Changing a nanobody against elongation factor P, one residue at a time

The target is elongation factor P from Sphingomonadales, with this sequence: MPILVAAVCLAAPAPALSQSGAPLTTLPVGRYQCSLPGDAGGAAWVPIEELRFSIKNASRYLSPQGDGTYLMRGKELVFTRGPLKDQRFQRMGTSILRKIGVDGSLSRLRCVRTGPLQ

The starting nanobody, numbered sequentially along its chain, is: QVQLVESGGGLVQAGGSLTLSCVASGRISDFQYVGWFRQAPGKEREFVAAIKLSNGSTNYADSVKGRFTISRDDAKNTVYLQMNSLKPEETAVYYCAASYIGASTVIEEYYKYWGQGTQVTVSS

Predicted starting complex, target first:
């Protein structure tokens, strides 16, 4: 008499789309300056002065053109209101933000924390 | 250094078409706005068209609506201005301009980066 072993297929639960959000975090308080790599014969970094900002607290930033709000979700910074609205950055390690271009690709444009609020 | 370079200008007969191109030494996709301005001899520079890169929305001067189209190709790092049904009064130097910031596509002062321009001449 052959023994039939019923294989119980354990279906892994499909990941719910609403479960996958990255945790909200904050960006360190302080001043940030943004730059592009320079030419080989010139400065190593070329500032983009109009992009500079300061992180005031867990949700707010200041810039020369006004203030606004941001979110950090995992490693992604998104500006949600104000002069920088819709700009996106990826946090690289502890102190470098790299711009995410509107095409979704990572840029050589970076912002780094340069000091405390004044 | 961020640079913008226009090309595609030239001589065309009235009713004809030209395509202008704007290429950046950096990435076009890093800007918030790219726009086109023009300056006819003896006139102030005026807005022509712009695109907000984050969402693709466009804005046109009333004088060019329905005849000009701004578009982009991120793979070629290029913004285009397709100009159809050209009129002699559209003879001008056309400038590409870009901005990392701003709330408006039409305000020239928000555009911090400018090309040197390309001549468009529309003959009658």
């Amino acid at each position: 008499m052959p023994i039939l072993v019923a294989a119980v297929c354990l279906a892994a639960p499909a990941p719910a789309l609403s479960q996958s959000g990255a945790p909200l975090t904050t960006l360190p308080v302080g001043r940030y300056q943004c730059s592009l790599p320079g030419d080989a014969g010139g400065a190593a970094w070329v500032p983009i002065e109009e992009l500079r900002f300061s992180i005031k607290n867990a949700s707010r930033y200041l810039s020369p053109q006004g203030d606004g709000t941001y979110l950090m979700r995992g490693k992604e910074l998104v500006f949600t209101r104000g002069p920088l609205k819709d700009q996106r950055f990826q946090r690289m390690g502890t102190s470098i933000l790299r711009k995410i271009g509107v095409d979704g690709s990572l840029s050589r444009l970076r912002c780094v924390r340069t000091g405390p609020l004044q | 250094q961020v640079q913008l370079v226009e090309s595609g200008g030239g001589l065309v007969q009235a009713g004809g078409s030209l395509t202008l191109s704007c290429v950046a030494s950096g990435r076009i996709s890093d800007f918030q706005y790219v726009g086109w301005f023009r300056q006819a001899p003896g006139k102030e520079r005026e807005f022509v068209a712009a695109i907000k890169l984050s969402n693709g929305s466009t804005n046109y001067a009333d004088s060019v609506k329905g005849r000009f189209t701004i578009s982009r190709d991120d793979a070629k790092n290029t913004v285009y201005l397709q100009m159809n049904s050209l009129k002699p009064e559209e003879t001008a130097v056309y400038y590409c301009a870009a901005s990392y910031i701003g709330a408006s596509t039409v305000i020239e002062e928000y555009y911090k980066y400018w090309g040197q321009g390309t001549q468009v001449t529309v003959s009658s």

Every structure and binding outcome described here is computed, not measured in an experiment.

The first design makes the change Tyr100Lys in the nanobody's CDR3. The tyrosine lies against the target's Ile48, Glu50, Leu51 and Leu109, and its backbone hydrogen bonds to Gln87. Predicted binding is far weaker, so the starting nanobody remains the incumbent, the best design so far. The lysine version cannot be placed reliably on the target. A slender, charged side chain is probably a poor substitute for a broad ring on this largely hydrophobic patch.

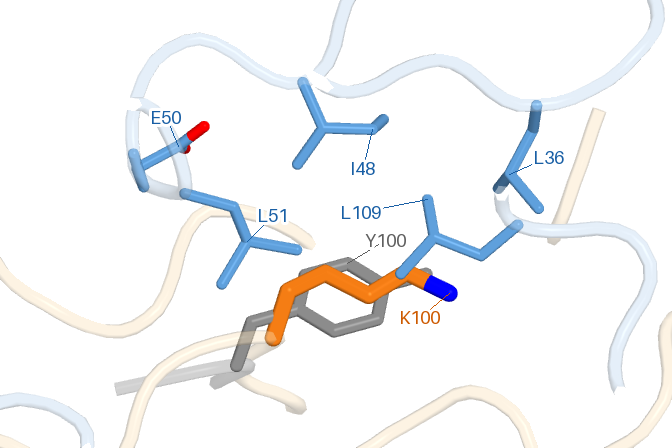
Tyr100Lys beside target Leu36, Ile48, Glu50, Leu51 and Leu109, with the old side chain gray, the new one orange and target residues blue. Only one of the repeated predictions is pictured each time, with dashes for its possible hydrogen bonds; the text counts only contacts that most of the models share.

Lys52Arg changes a CDR2 residue that forms a salt bridge with the target's Asp86. Computed binding stays about the same, and lysine is kept. Although arginine preserves the positive charge, it finds no lasting contact with the target, which suggests that the salt bridge contributes little in the starting design.

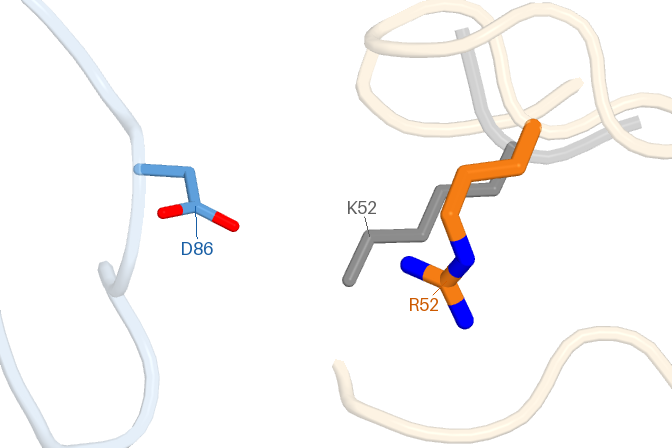
Lys52Arg near target Asp86.

In CDR1, Asp30Thr replaces a residue that rests against the target's Lys99 and hydrogen bonds to its Ser107. The modelled interface deteriorates. Threonine still reaches Lys99 but lacks the bond to Ser107, and the nanobody's Arg27 loses some contacts too. A new backbone hydrogen bond from the nanobody's Gln1 to target Asp39 does not compensate. The aspartate's carboxylate seems better suited to engaging the serine hydroxyl.

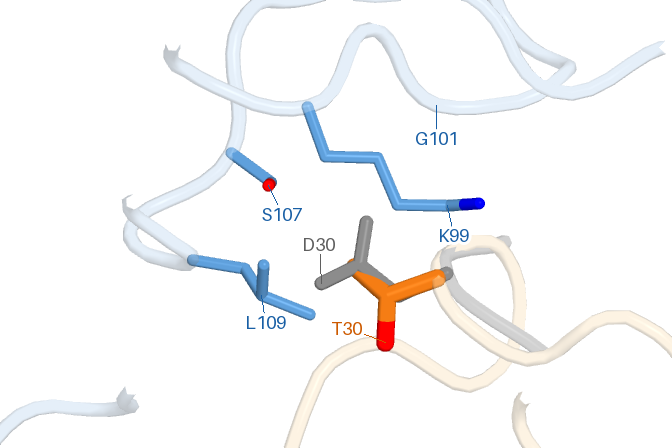
Asp30Thr among target Lys99, Gly101, Ser107 and Leu109.

Arg27Lys alters a well-connected CDR1 residue. The arginine forms a salt bridge with target Asp103, hydrogen bonds to Ser105 and the backbone of Leu106, and leans on Ser107. Computed binding goes up sharply, and this design becomes the incumbent. The lysine itself only grazes Ser105, so the benefit appears to arise elsewhere. The nanobody's Asp30 now meets target Leu109, while its Gln32 and Lys52 hydrogen bond to the backbones of target Pro83 and Lys85, respectively. Contacts with target Val102 fade, as does that between the nanobody's Tyr100 and target Glu50. Releasing the arginine's hold may let the whole nanobody settle into a better position.

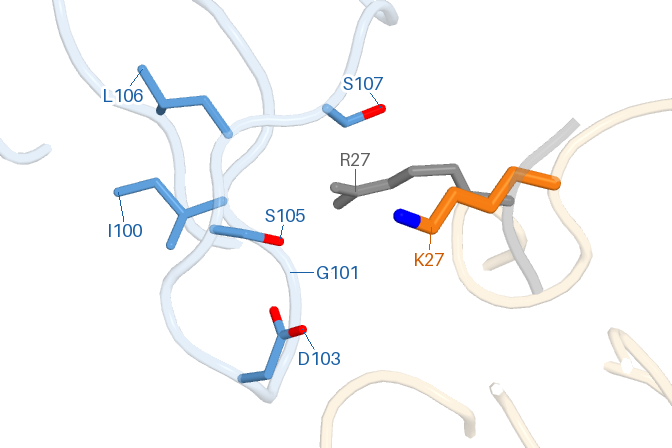
Arg27Lys beside target Ile100, Gly101, Asp103, Ser105, Leu106 and Ser107.

On the Lys27 incumbent, Gly102Ala adds a methyl group in CDR3, where the glycine's backbone hydrogen bonds to the backbone of target Pro83. The design is predicted to bind much worse. That bond survives, but the nanobody's Gln32 loses its bonds to target Pro83 and Gln87, and Lys27 takes up contacts with target Asp103 and Ser105. The loop may need glycine's small size or backbone freedom to keep the favorable seating.

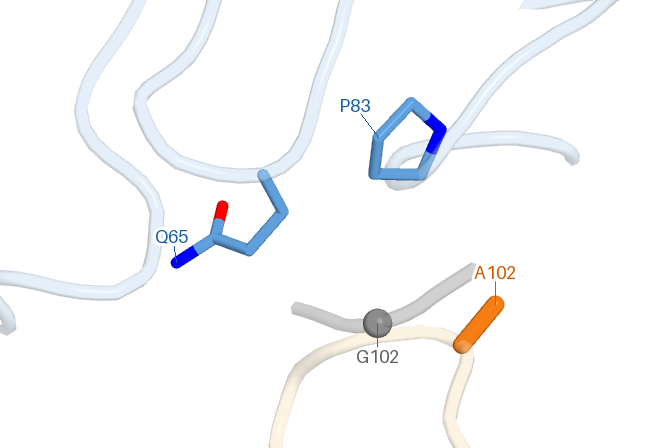
Gly102Ala near target Gln65 and Pro83.

Tyr110Gln swaps out a CDR3 ring that lies against the target's Gln65. This change is expected to hurt. The glutamine makes no persistent target contact, and the nanobody's Gln32 again loses its bonds to target Pro83 and Gln87. The tyrosine's flat surface probably helps brace CDR3 in a way that a flexible amide cannot.

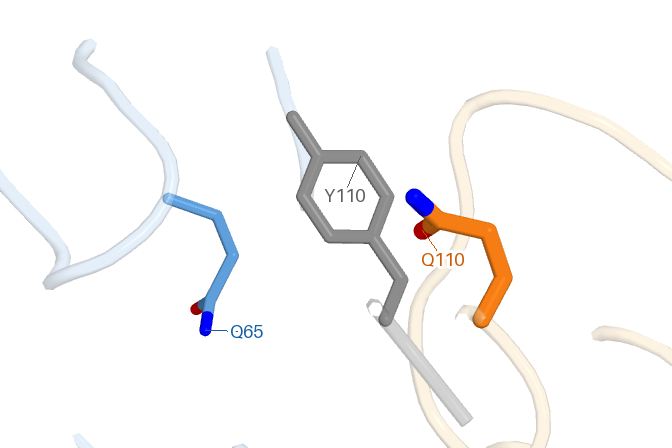
Tyr110Gln near target Gln65.

Leu53Arg changes a CDR2 residue that, in the incumbent, only brushes target Val102. Computed binding goes down steeply, and the model no longer settles on a dependable complex. Such a light contact cannot explain so large a loss. One possibility is that a long, positive side chain is unwelcome near the target's Arg88 and Lys99.

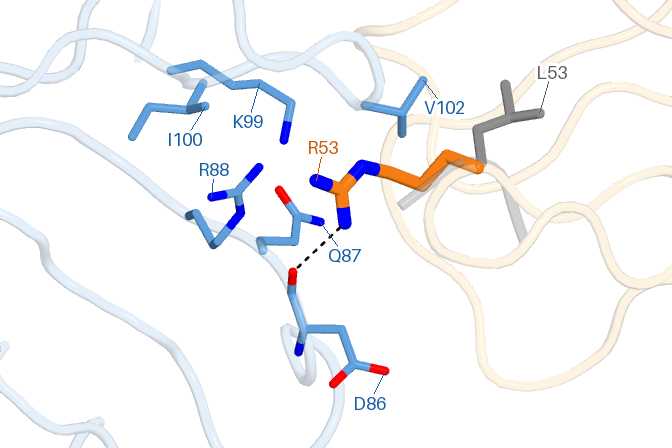
Leu53Arg with target Asp86, Gln87, Arg88, Lys99, Ile100 and Val102.

Tyr113Arg replaces a CDR3 tyrosine that both hydrogen bonds to target Glu50 and rests against it. Predicted binding is weaker. Arginine does form a salt bridge with Glu50, but the nanobody's Gln32 and Lys52 lose their bonds to the target backbone, and its Ser54 leaves target Asp86. Exposed charges already interact well with water, so pairing them may gain too little to replace a ring that supplies both surface and a hydroxyl.

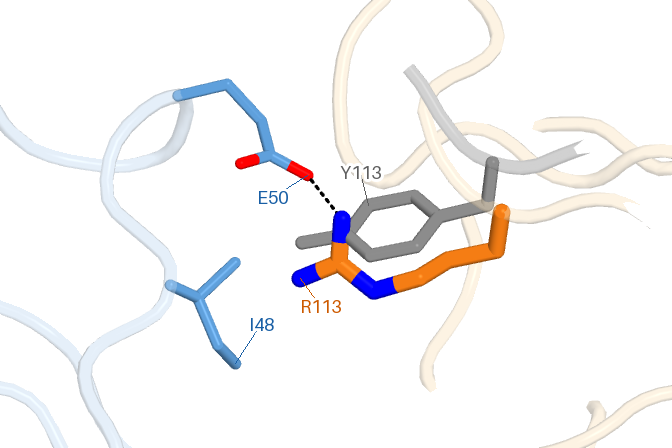
Tyr113Arg beside target Ile48 and Glu50.

Gln32Glu keeps the shape of a CDR1 side chain while making it negative. The glutamine hydrogen bonds to the backbone of target Pro83 and to Gln87, against which it also lies. The modelled interface deteriorates badly. Glutamate makes only glancing contact with target Lys85 and Gln87, and the nanobody's Ile101 loses touch with target Pro83. The likely reason is that glutamine's amide can donate a hydrogen bond to a backbone carbonyl, whereas a carboxylate can only accept.

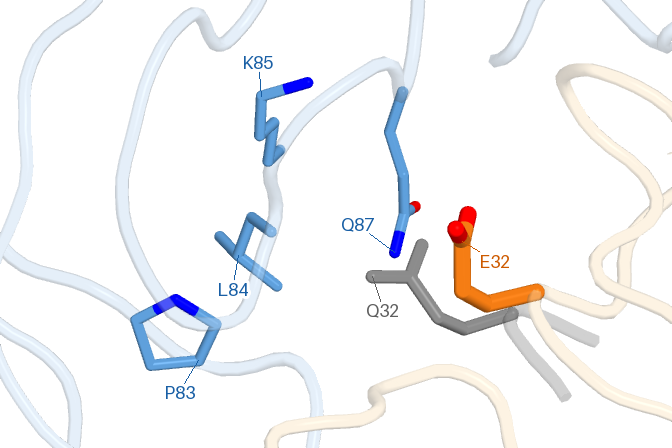
Gln32Glu among target Pro83, Leu84, Lys85 and Gln87.

Asp30Leu puts a hydrophobic side chain in CDR1, where the incumbent's aspartate hydrogen bonds to target Ser107 and touches Leu109. It is expected to hurt a great deal. Leucine fits against target Lys99, Ser107 and Leu109, but its side chain cannot hydrogen bond, and the nanobody's Gln32 and Lys52 lose bonds to the target as well. The specific polar link seems to matter more here than added nonpolar contact.

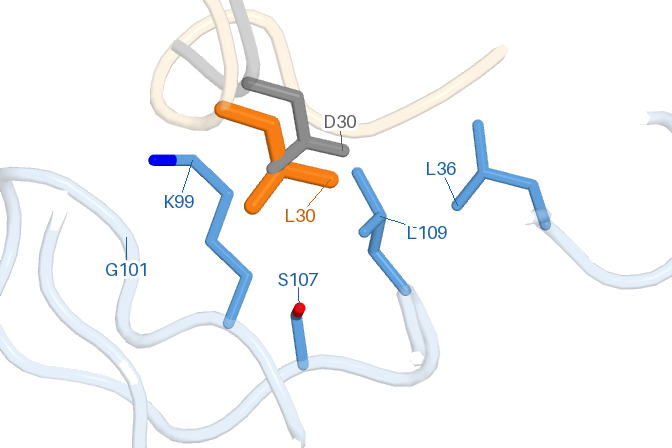
Asp30Leu with target Leu36, Lys99, Gly101, Ser107 and Leu109.

Asp30Thr returns, now on the Lys27 incumbent, replacing the same aspartate and its contacts with target Ser107 and Leu109. This time the design is predicted to bind far worse. Threonine merely skims target Lys99, Ser107 and Leu109. Every replacement here forfeits the bond to Ser107, and the larger penalty suggests that Asp30 matters more once Arg27 no longer grips the same stretch of target.

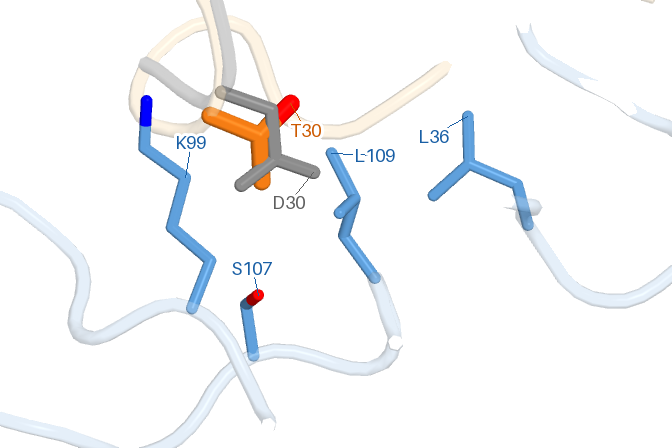
Asp30Thr with target Leu36, Lys99, Ser107 and Leu109.

Ser54Lys lengthens a small CDR2 residue that sits against target Asp86. Computed binding goes down by a wide margin. The lysine keeps that contact and adds a salt bridge, yet the nanobody's Gln32 loses its bonds to target Pro83 and Gln87, Asp30 leaves target Leu109, and Lys27 engages target Asp103. Accommodating the longer side chain apparently shifts the nanobody, costing more than the charge pair returns.

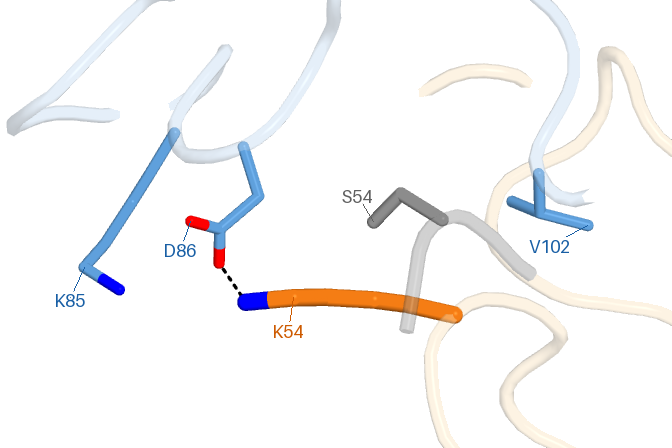
Ser54Lys near target Lys85, Asp86 and Val102.

Tyr100Asn shrinks the CDR3 residue that, in the incumbent, covers target Ile48, Leu51 and Leu109 and bonds through its backbone to Gln87. Predicted binding is much weaker, with no trustworthy placement of the nanobody. Asparagine is neutral, so the trouble seen with lysine is probably more than a matter of charge. Both remove the large ring from the hydrophobic patch.

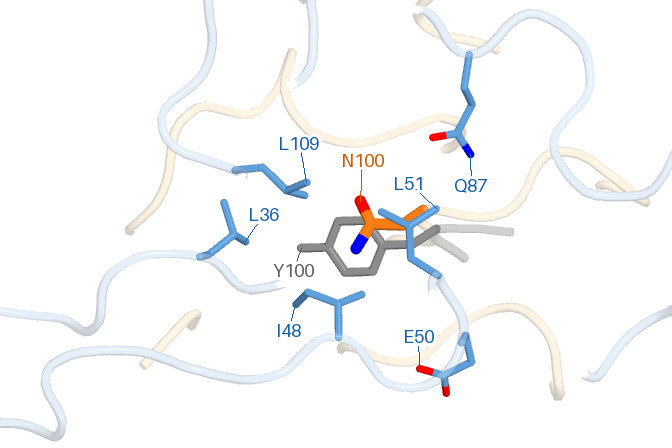
Tyr100Asn with target Leu36, Ile48, Glu50, Leu51, Gln87 and Leu109.

Asn55Tyr enlarges a CDR2 residue that hydrogen bonds to target Asp86. The modelled interface deteriorates. Tyrosine also bonds to Asp86 and lays its ring against it, but the nanobody's Lys52 loses its close fit there and its bond to the backbone of target Lys85. The bond from the nanobody's Gln32 to target Pro83 goes too. The ring may be crowding out its neighbors.

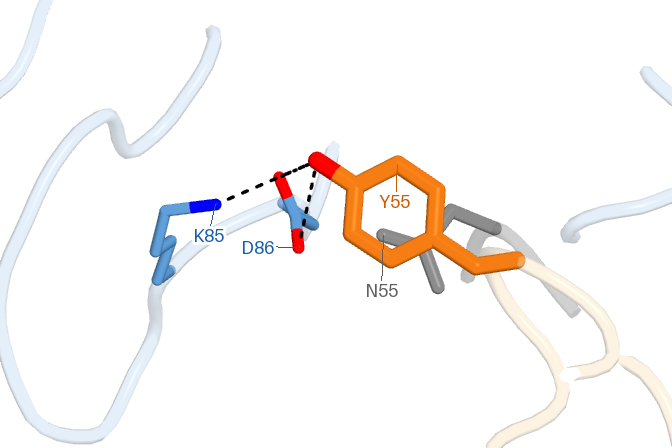
Asn55Tyr near target Lys85 and Asp86.

Ser29Asp changes a CDR1 serine that has only a faint contact with target Lys99 in the incumbent. Predicted binding is stronger, and the design carrying both Lys27 and Asp29 becomes the incumbent. The aspartate lies against target Val102 and hydrogen bonds to its backbone, recovering a foothold given up with Arg27Lys. No other contacts are lost, and this new link probably outweighs any repulsion from the target's nearby Asp103.

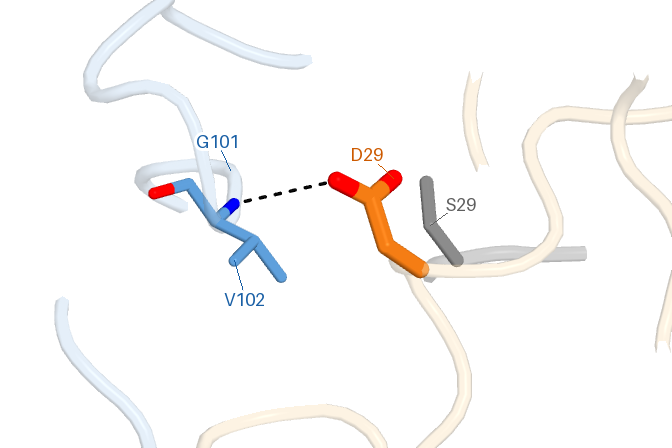
Ser29Asp beside target Gly101 and Val102.

On this incumbent, Tyr100Arg replaces the CDR3 ring that still covers target Ile48, Leu51 and Leu109. The design is predicted to bind much worse. Arginine reaches Ile48 and Leu51, keeps the backbone bond to Gln87 and forms a salt bridge with Glu50, but it misses Leu109. The nanobody's Asp30 also loses its bond to target Ser107. As with lysine and asparagine, a polar side chain seems unable to stand in for the ring's hydrophobic coverage.

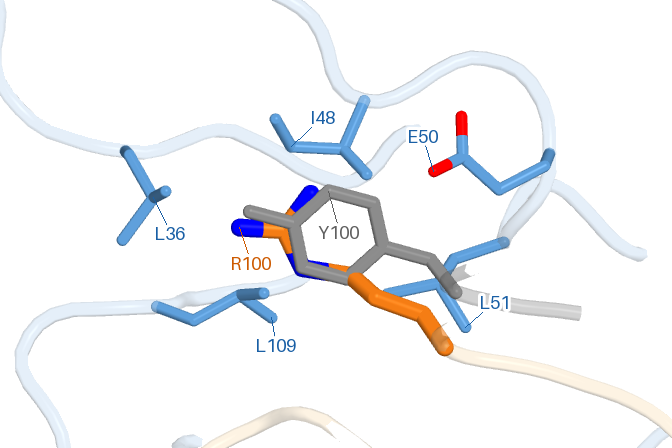
Tyr100Arg with target Leu36, Ile48, Glu50, Leu51 and Leu109.

Ser54Leu places a branched, nonpolar side chain at the CDR2 position where serine touches target Asp86. Computed binding goes down. Leucine contacts both Asp86 and Val102 on the target, while the nanobody's Ala103 in CDR3 slips away from target Pro83. Together with the lysine result, this suggests that extra bulk here disturbs the fit, whether charged or not.

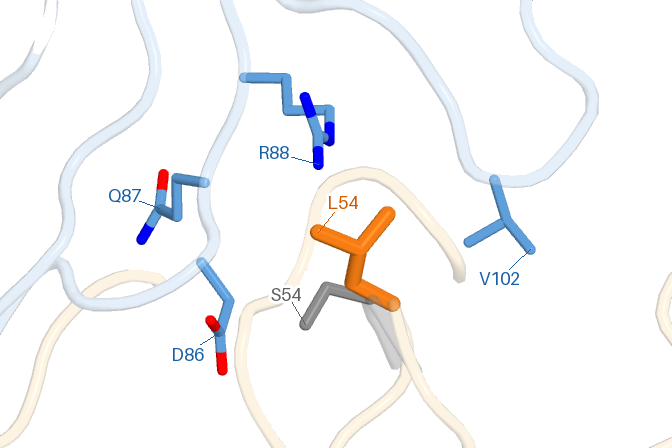
Ser54Leu with target Asp86, Gln87, Arg88 and Val102.

The best design overall carries Arg27Lys+Ser29Asp. It is predicted to bind far better than the starting nanobody, with a confidently modelled interface. Its sequence is: QVQLVESGGGLVQAGGSLTLSCVASGKIDDFQYVGWFRQAPGKEREFVAAIKLSNGSTNYADSVKGRFTISRDDAKNTVYLQMNSLKPEETAVYYCAASYIGASTVIEEYYKYWGQGTQVTVSS

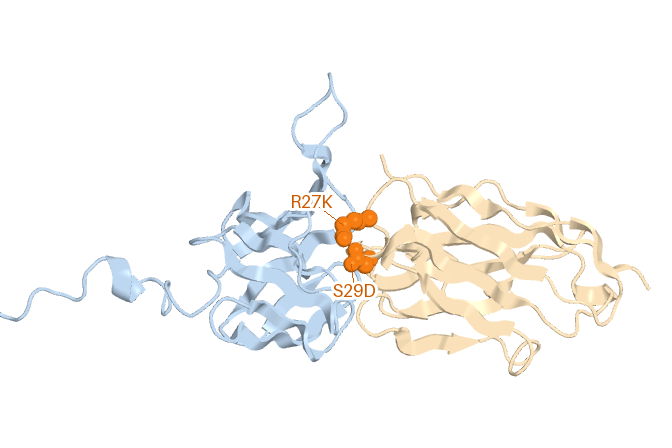
The final complex, with the target pale blue, the nanobody pale orange and the side chains that differ from the start shown as orange spheres.

For this target, the predictions favor an interface anchored by CDR3. The nanobody's Tyr100 supplies a large aromatic ring for target Ile48, Leu51 and Leu109, while Ile101, never varied here, nestles among target Glu50, Leu51, Gln65, Pro83 and Leu84. Glycine at nanobody position 102 suits the close approach to target Pro83, and tyrosines at 110 and 113 suit target Gln65 and Glu50, respectively.

In CDR1, the predictions favor lysine over arginine at 27, aspartate at 29 for the backbone of target Val102, aspartate at 30 for target Ser107, and glutamine's hydrogen bond donor at 32 for target Pro83 and Gln87. In CDR2, they favor keeping Leu53 and the compact Ser54 and Asn55 near target Asp86, while position 52 accepts lysine or arginine in the starting design.

The changes to avoid are trading the CDR3 tyrosines for polar or charged residues, adding bulk beside target Asp86, and chasing salt bridges at the expense of overall fit. Many designs with weaker predicted binding gain a local contact while losing the bond between the nanobody's Gln32 and target Pro83, so each change is best judged by what it does to the whole interface.